The target is a minor capsid protein from Bacillus, or possibly one domain of it.

Target sequence: MAGFNVNINLSGVLNATSAALDHAQIAIDQQVLKDSNFYAPQDTGELKRSGIRASHPGSGKVIWDTKYASKVWNARRVSLDRNPNAKARWAEVAAAEHKGDWITVGQNAVNAYLRR

Starting minibinder sequence: MVIWLYFDFKPLKNKLKNIAQKLKEIEEEGEDEEEEEKAEKILEEIFRKQFKKFLEKILDELEESAEEEEEE

Predicted structure:
């Protein structure tokens, strides 16, 4: 019964590593969205919610789809009234601050999927 | 609308597929259970080494892009 030896051949190992990468992509995308939204300018919260709604974890990208998203991304100053952590180009700020965390999340996701 | 494209694992998946195909050619020469286990271990080892390296490279490139992006 091949079911007890999922990795009895190279195809099984290849499939497992490919699935582990898909799992890691989803986990990293979710963390990137969370960390980016920590710095996202806030008025009504629609920008953050659009990130959650428009992004597809597993895709390797994050999307903020409000009409004003590009304006605030490129703004020289953003309001801190509702989010004191707000920055222009907020995903890039998050990358600078959380790159190590994103690597760790990816590694943990692979290890969990492969049960290490 | 802002679309932030930072990475995907497709290049790494393709690299692993090619390596697995080469390892399969060696395995077929042998049809030995021991040779099959060696090939599986080699692929797992390559994956573990390449995953972290690939992720670090991509995230470093994102940081470099952010610094290069110019305003008009």
């Amino acid at each position: 019964m091949a079911g007890f030896n999922v990795n009895i051949n190279l195809s099984g190992v290849l499939n497992a590593t490919s699935a582990a990468l898909d799992h890691a992509q989803i986990a990293i995308d979710q963390q990137v969205l969370k960390d980016s939204n920590f710095y996202a300018p806030q008025d009504t919260g629609e920008l953050k919610r659009s990130g959650i709604r428009a992004s597809h974890p597993g895709s390797g990208k994050v999307i903020w789809d409000t009409k004003y998203a590009s304006k605030v991304w490129n703004a020289r100053r953003v309001s801190l009234d509702r989010n004191p952590n707000a920055k222009a180009r907020w995903a890039e700020v998050a990358a600078a601050e959380h790159k190590g965390d994103w690597i760790t999340v990816g590694q943990n996701a692979v290890n969990a999927y492969l049960r290490r | 609308m802002v679309i932030w494209l930072y990475f995907d694992f497709k290049p790494l998946k393709n690299k692993l597929k090619n390596i697995a195909q080469k390892l399969k050619e060696i395995e077929e020469e042998g049809e030995d259970e021991e040779e099959e286990e060696k090939a599986e271990k080699i692929l797992e080892e390559i994956f573990r080494k390449q995953f972290k390296k690939f992720l670090e490279k991509i995230l470093d490139e994102l940081e470099e892009s952010a610094e290069e992006e110019e305003e008009e």

All structures and outcomes described here are computed predictions, plausible but untested by experiment.

## Mutant 1: L12Y/E27D/A39S

In the starting binder, L12 rests against target L21, while E27 and A39 only graze target L10. With L12Y/E27D/A39S, predicted affinity is lower, and the parent sequence stays. Y12 still meets target L21 and S39 moves closer to target L10, but binder F51 loses touch with target A24. The bulkier tyrosine may disturb neighboring packing, although the three substitutions cannot be separated.

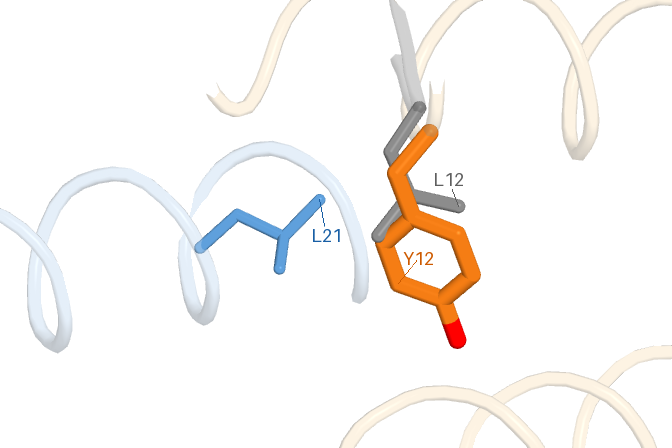
L12Y beside target L21, with the old side chain in gray, the new one in orange and target residues in blue. Here and below, any dashes link polar atoms that lie close in one sampled model; the text follows the consensus of the predictions, so the two can differ.

## Mutant 2: E63K

Binder E63 forms a salt bridge with target K99, and E63K reverses its charge. The mutant scores level with the parent sequence and is not adopted. K63 finds no lasting partner. The bridge appears dispensable, perhaps because binder D60 also pairs with that lysine.

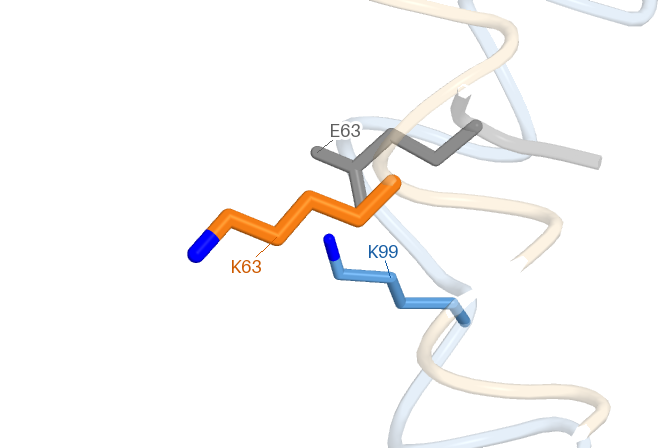
E63K and target K99.

## Mutant 3: F7Y/F51D/L55M

Binder F7, in the loop after the strand, touches target Q25 and I28. In the second helix, F51 sits among target L21, A24, G106, Q107 and V110, and L55 meets target I28 and I103. F7Y/F51D/L55M scores far below the parent sequence. The model cannot place this mutant reliably. F51D is the likeliest cause, since a carboxylate is costly to bury among largely nonpolar groups, but it is not tested alone.

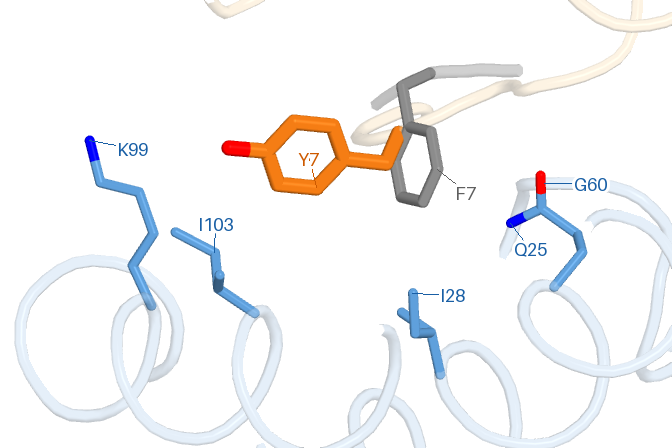
F7Y with target Q25, I28, G60, K99 and I103.

## Mutant 4: F47S/R48D/E69Y

Binder F47 covers target T17, L21, V110 and L114. R48 brushes target N111, and E69 lies near the like-charged target E92. Predicted affinity is much lower for F47S/R48D/E69Y, and no dependable binding arrangement emerges. A small polar serine would leave the hydrophobic patch under F47 uncovered, which may outweigh any relief of repulsion at position 69. The aspartate could also contribute.

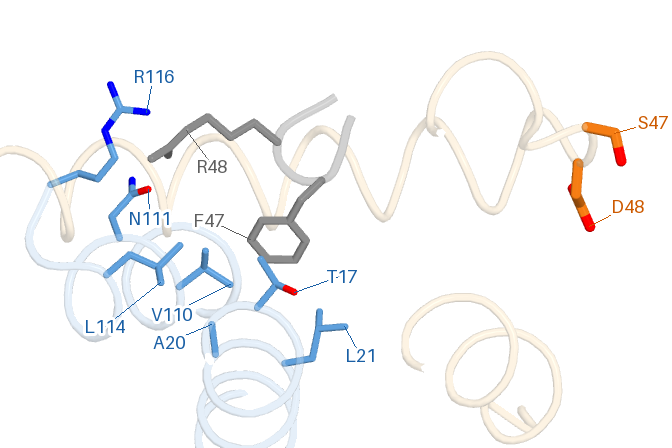
F47S and R48D, overlaid on the parent sequence's pose, with target T17, L21, V110, N111, L114 and R116.

## Mutant 5: K13V

K13, in the binder's first helix, lies along target L21 and forms a salt bridge with target D22. The single substitution K13V scores below the parent sequence. Valine hardly reaches L21 and has no charge to offer D22. Lysine probably suits this site because it supplies both a long aliphatic stem and a positive tip.

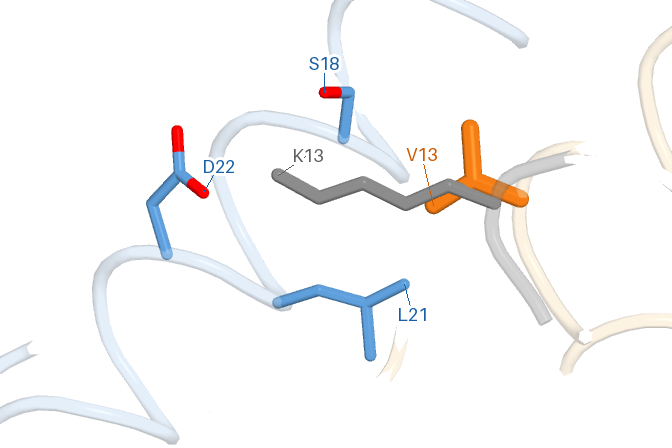
K13V with target S18, L21 and D22.

## Mutant 6: R48Q

R48Q replaces the binder arginine that lightly touches target N111. Predicted affinity is essentially unchanged, and the parent sequence is kept. Q48 makes no persistent contact, so the arginine seems to add little. This also suggests that its removal alone does not account for mutant 4.

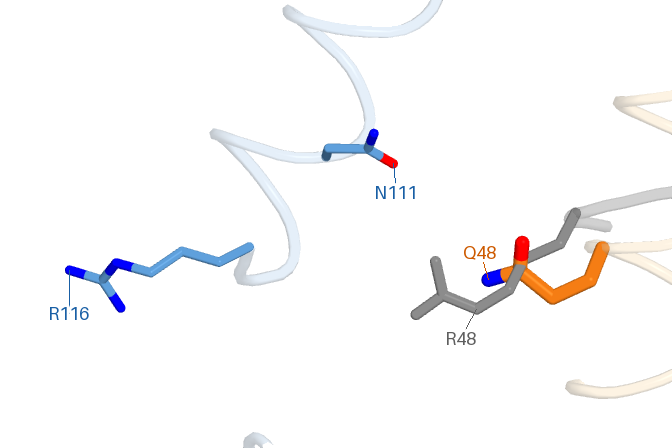
R48Q with target N111 and R116.

## Mutant 7: F51K

F51K exchanges the binder ring lodged between target L21 and A24 on one helix and G106, Q107 and V110 on another. This mutant falls far below the parent sequence, and its position on the target becomes uncertain. Here the effect belongs to one substitution. The site apparently needs hydrophobic bulk and tolerates charge poorly, which fits the suspicion about F51D.

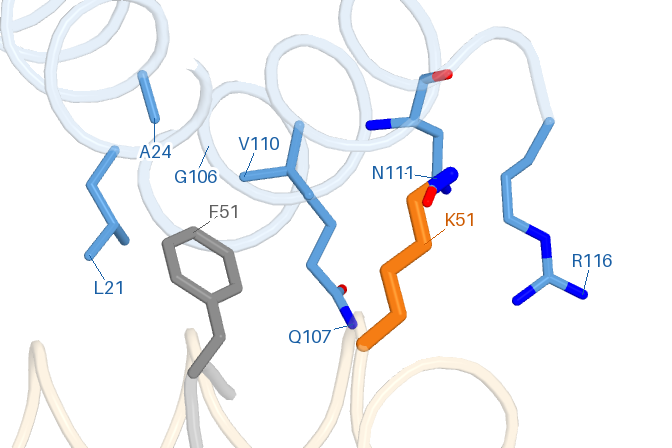
F51K, overlaid on the parent sequence's pose, with target L21, A24, G106, Q107, V110, N111 and R116.

## Mutant 8: Y6N/F9L

Binder Y6 hydrogen-bonds to target D29, contacts V32, G60 and K61, and pairs with the backbone of G60. Binder F9 lies on target L21, A24, Q25 and I28. Y6N/F9L scores about the same as the parent sequence, so neither substitution is carried forward.

N6 keeps only faint contact with target G60 and K61. L9 gives up target I28 but gains a backbone hydrogen bond to Q25, and binder I3 takes over from V2 against target A69 and W73. The strand seems to readjust, perhaps compensating for the lost tyrosine.

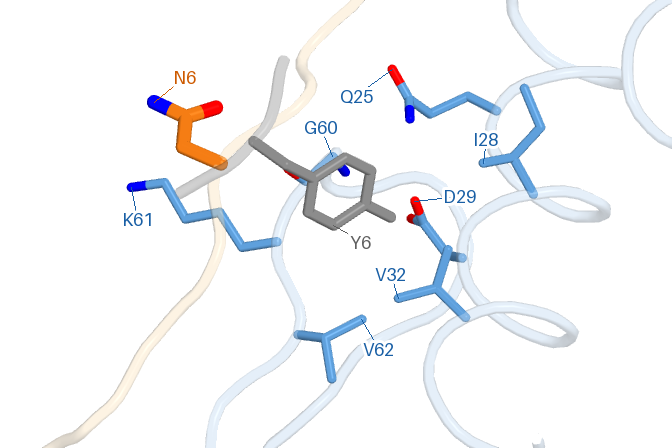
Y6N with target Q25, I28, D29, V32, G60, K61 and V62.

## Mutant 9: E63D

E63D shortens the binder's acidic side chain facing target K99. Predicted affinity holds steady, and the parent sequence remains. D63 preserves the salt bridge and lies against the lysine. Since glutamate, aspartate and lysine all fare alike, this position appears permissive.

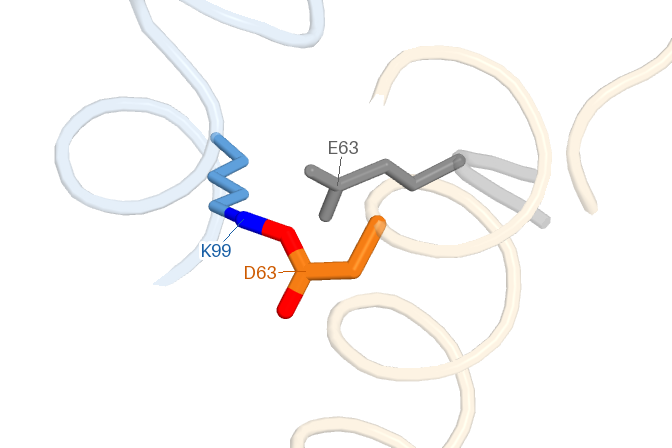
E63D and target K99.

## Mutant 10: W4K/E36F/F51I

Binder W4 pairs with the backbone of target V62, and its ring fills a pocket lined by V32, W73, A91, E92, A95 and W102. Binder E36 skims target N9, and F51 spans the two target helices. W4K/E36F/F51I has a lower predicted affinity than the parent sequence.

The binder shifts, with K4 leaving the pocket for target I63. F36 settles against target N9, and I51 retains only target L21 and V110. Losing the two large rings probably costs more than the added phenylalanine returns.

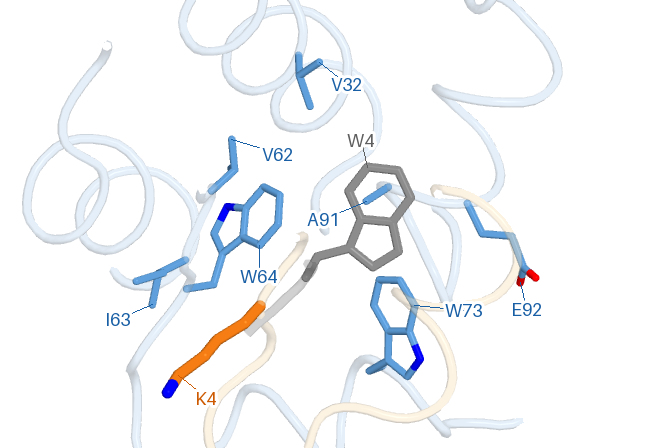
W4K with target V32, V62, I63, W64, W73, A91 and E92.

## Mutant 11: L16I

L16, in the binder's first helix, makes glancing contact with target L14, T17 and L21. L16I scores above the parent sequence and takes its place. I16 is just as marginal, grazing only L14 and T17, while binder K17 and E40 lose their respective contacts with target L14 and N9. The contacts do not explain the gain.

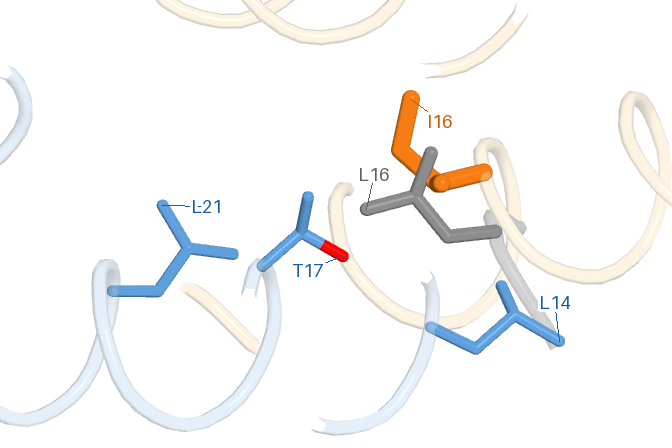
L16I with target L14, T17 and L21.

## Mutant 12: M1N/W4L/L59N

Binder M1 touches target I63 and D65, W4 occupies its pocket, and L59 lies against target K99, W102 and I103. Predicted affinity is lower with M1N/W4L/L59N, which is set aside.

N1 keeps only target D65. L4 preserves the backbone bond to target V62 but reaches just A91 in the pocket, and N59 no longer meets target W102. Reduced hydrophobic burial around that tryptophan is a reasonable explanation, though no substitution is isolated.

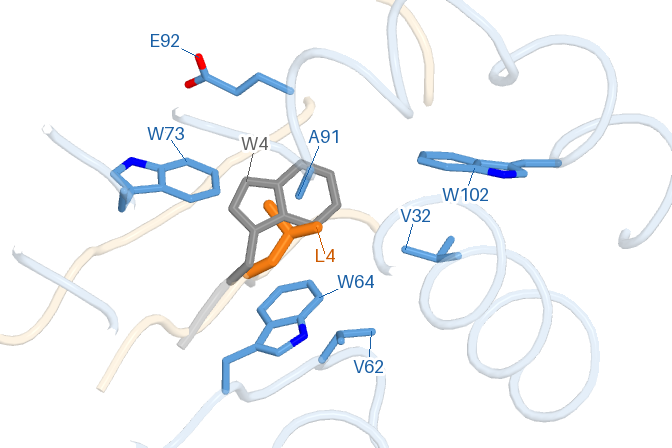
W4L with target V32, V62, W64, W73, A91, E92 and W102.

## Mutant 13: M1D/F9L

M1D/F9L changes the binder methionine beside target I63 and D65 and the phenylalanine on target L21, A24 and Q25. Predicted affinity is higher, and this mutant becomes the parent sequence.

D1 forms a backbone hydrogen bond with target T66 and touches S70. L9 keeps the phenylalanine's partners and hydrogen-bonds through its backbone to target Q25. Binder I3 replaces V2 in pairing with target W64 and contacting A69, so the strand appears to slide by one residue. The new register may fit better, but a similar exchange brings no gain in mutant 8, and neither substitution can take sole credit.

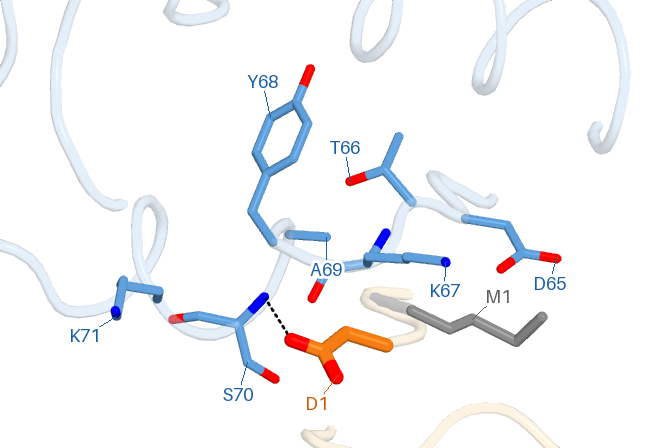
M1D with target residues D65 through K71.

## Mutant 14: E31M/L43R/F51L

Binder E31 barely reaches target N5 and V6. L43 nestles against target L10, V13 and L14, and F51 remains between the target helices. E31M/L43R/F51L scores far below the parent sequence, with no credible placement on the target. Arginine brings charge to a hydrophobic patch, and leucine may underfill the phenylalanine's site. Either or both could be responsible.

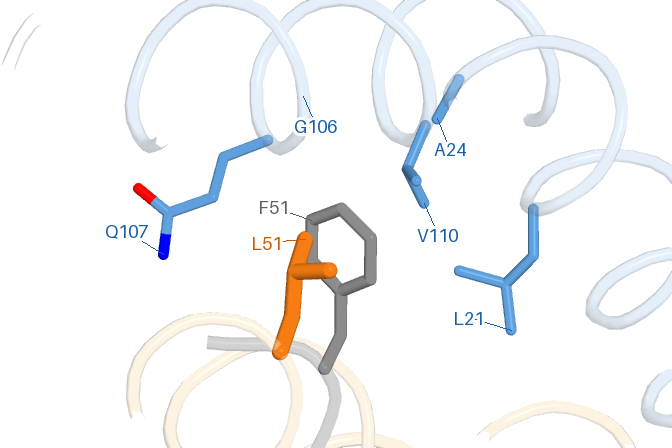
F51L with target L21, A24, G106, Q107 and V110.

## Mutant 15: F7L/E36Q/R48L

Binder F7 now contacts target I28, D29, V32, G60 and V62, with backbone hydrogen bonds to Q25 and G60. E36 touches target I8 and bonds to the backbone of N9, and R48 hydrogen-bonds to target N111. F7L/E36Q/R48L scores above the parent sequence, and all three substitutions are carried forward.

L7 keeps both backbone bonds and still meets target V32 and G60. Q36 retains the bond to target N9, and L48 lies against target R116. Elsewhere, binder L5 gains target V62 and K24 gains target I8. A smaller residue at 7 may let the strand settle, and L48 avoids placing a positive charge near R116, but their shares are unknown.

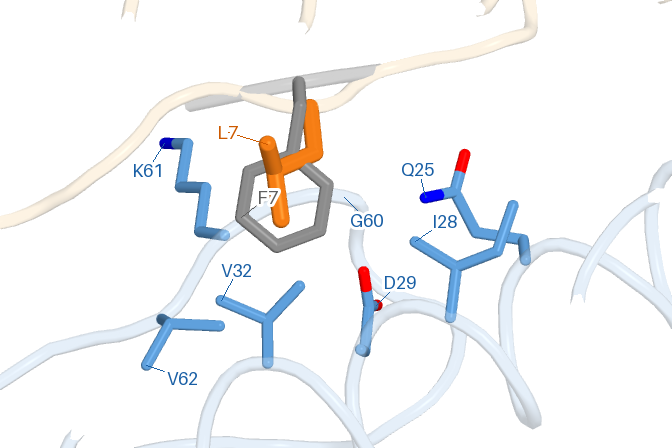
F7L with target Q25, I28, D29, V32, G60, K61 and V62.

## Mutant 16: L7R/E56K

Binder L7 rests on target V32 and G60, and E56 touches target I103. For L7R/E56K, predicted affinity is lower than that of the parent sequence.

K56 still meets I103. R7 keeps the backbone bond to target G60 but loses the packing and the bond to Q25, while pairing with target W64 reverts from binder I3 to V2. Arginine may be a poor match for the nonpolar surface at V32, though the charge reversal at 56 could also matter.

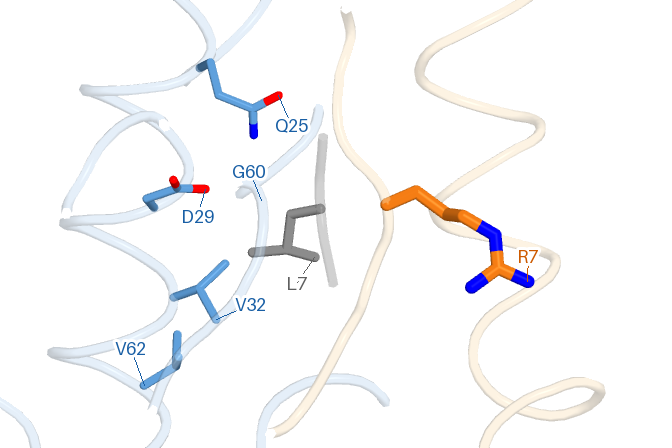
L7R with target Q25, D29, V32, G60 and V62.

## Mutant 17: D1G/E31R/F47Y

Binder D1 has a backbone bond to target S70, E31 has no regular partner, and F47 covers target T17, L21, V110 and L114. D1G/E31R/F47Y lands far below the parent sequence.

G1 bonds to the backbones of target K67 and S70, and R31 remains free. Y47 keeps the ring's contacts and adds a hydrogen bond to the backbone of target T17. However, binder L23, K24 and E28 lose their hold on target I8 and L10. A partly buried hydroxyl or the looser grip on this loop may be costly, but the contacts do not fully explain so large a drop.

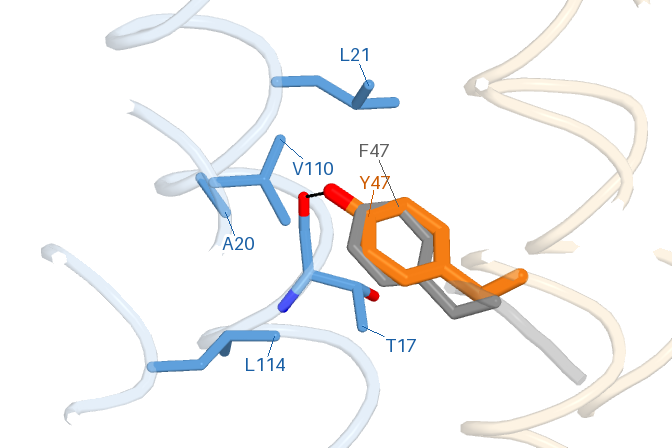
F47Y with target T17, A20, L21, V110 and L114.

## Mutant 18: A66L/E72N

In the binder's tail, A66 touches target E92 and E72 makes no lasting contact. A66L/E72N scores on a par with the parent sequence, which is retained. L66 meets the same glutamate and N72 stays unengaged, so extra bulk at 66 seems to find little more to bury.

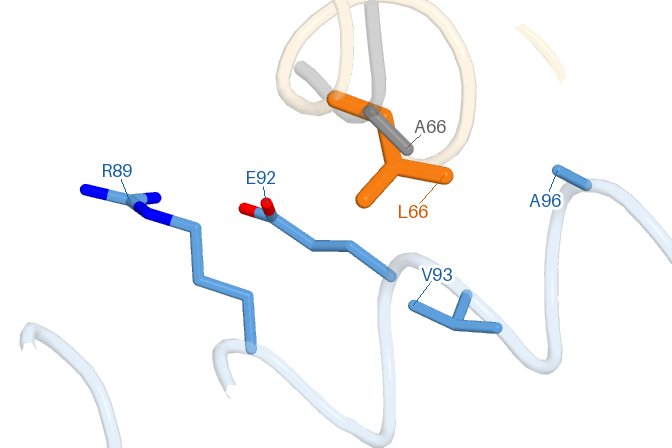
A66L with target R89, E92, V93 and A96.

## What the target asks of a binder

The best design is mutant 15, which carries M1D/F7L/F9L/L16I/E36Q/R48L. Its predicted affinity is far higher than that of the starting binder, and its interface is modelled with confidence.

Final sequence: DVIWLYLDLKPLKNKIKNIAQKLKEIEEEGEDEEEQEKAEKILEEIFLKQFKKFLEKILDELEESAEEEEEE

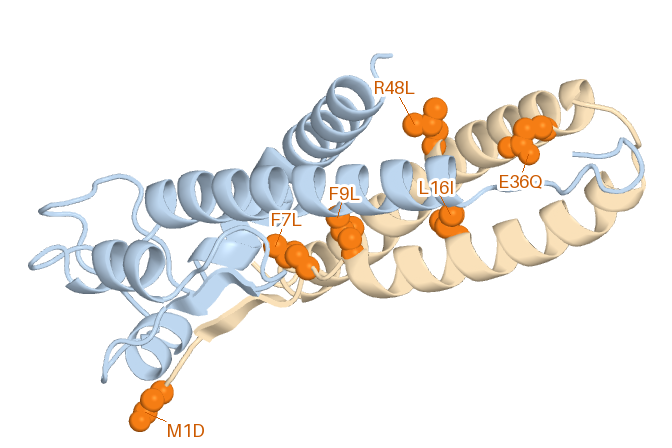
The final complex, with the target in pale blue, the binder in pale orange and side chains that differ from the start as orange spheres.

The predictions favor a hydrophobic face on the binder's second helix. F51 belongs between target L21, A24 and V110, and F47 over target T17, L21 and L114. L43, L55 and L59 extend this face from target L10 to W102. Every mutant that alters one of these positions scores below its parent sequence, although only F51K is tested alone. Charged or small polar residues are best avoided here, and even conservative replacements of the phenylalanines find no support.

They also favor a binder strand that pairs with the target backbone at G60, V62 and W64 and presents nonpolar side chains. In the final register, I3 meets target W73, L5 reaches target A91 and L7 covers target V32, while W4 has moved from its original pocket to target I63. Leucine serves well at binder positions 7 and 9, whereas the mutants with lysine at 4 or arginine at 7 fare worse.

Among polar contacts, the predictions support keeping binder K13, which lies across target L21 and pairs with D22. Binder position 48 accepts glutamine or leucine, and position 63 and the tested tail positions 66 and 72 matter little. An added hydrogen bond or a rim salt bridge is a weaker guide to predicted affinity than well-fitted hydrophobic packing.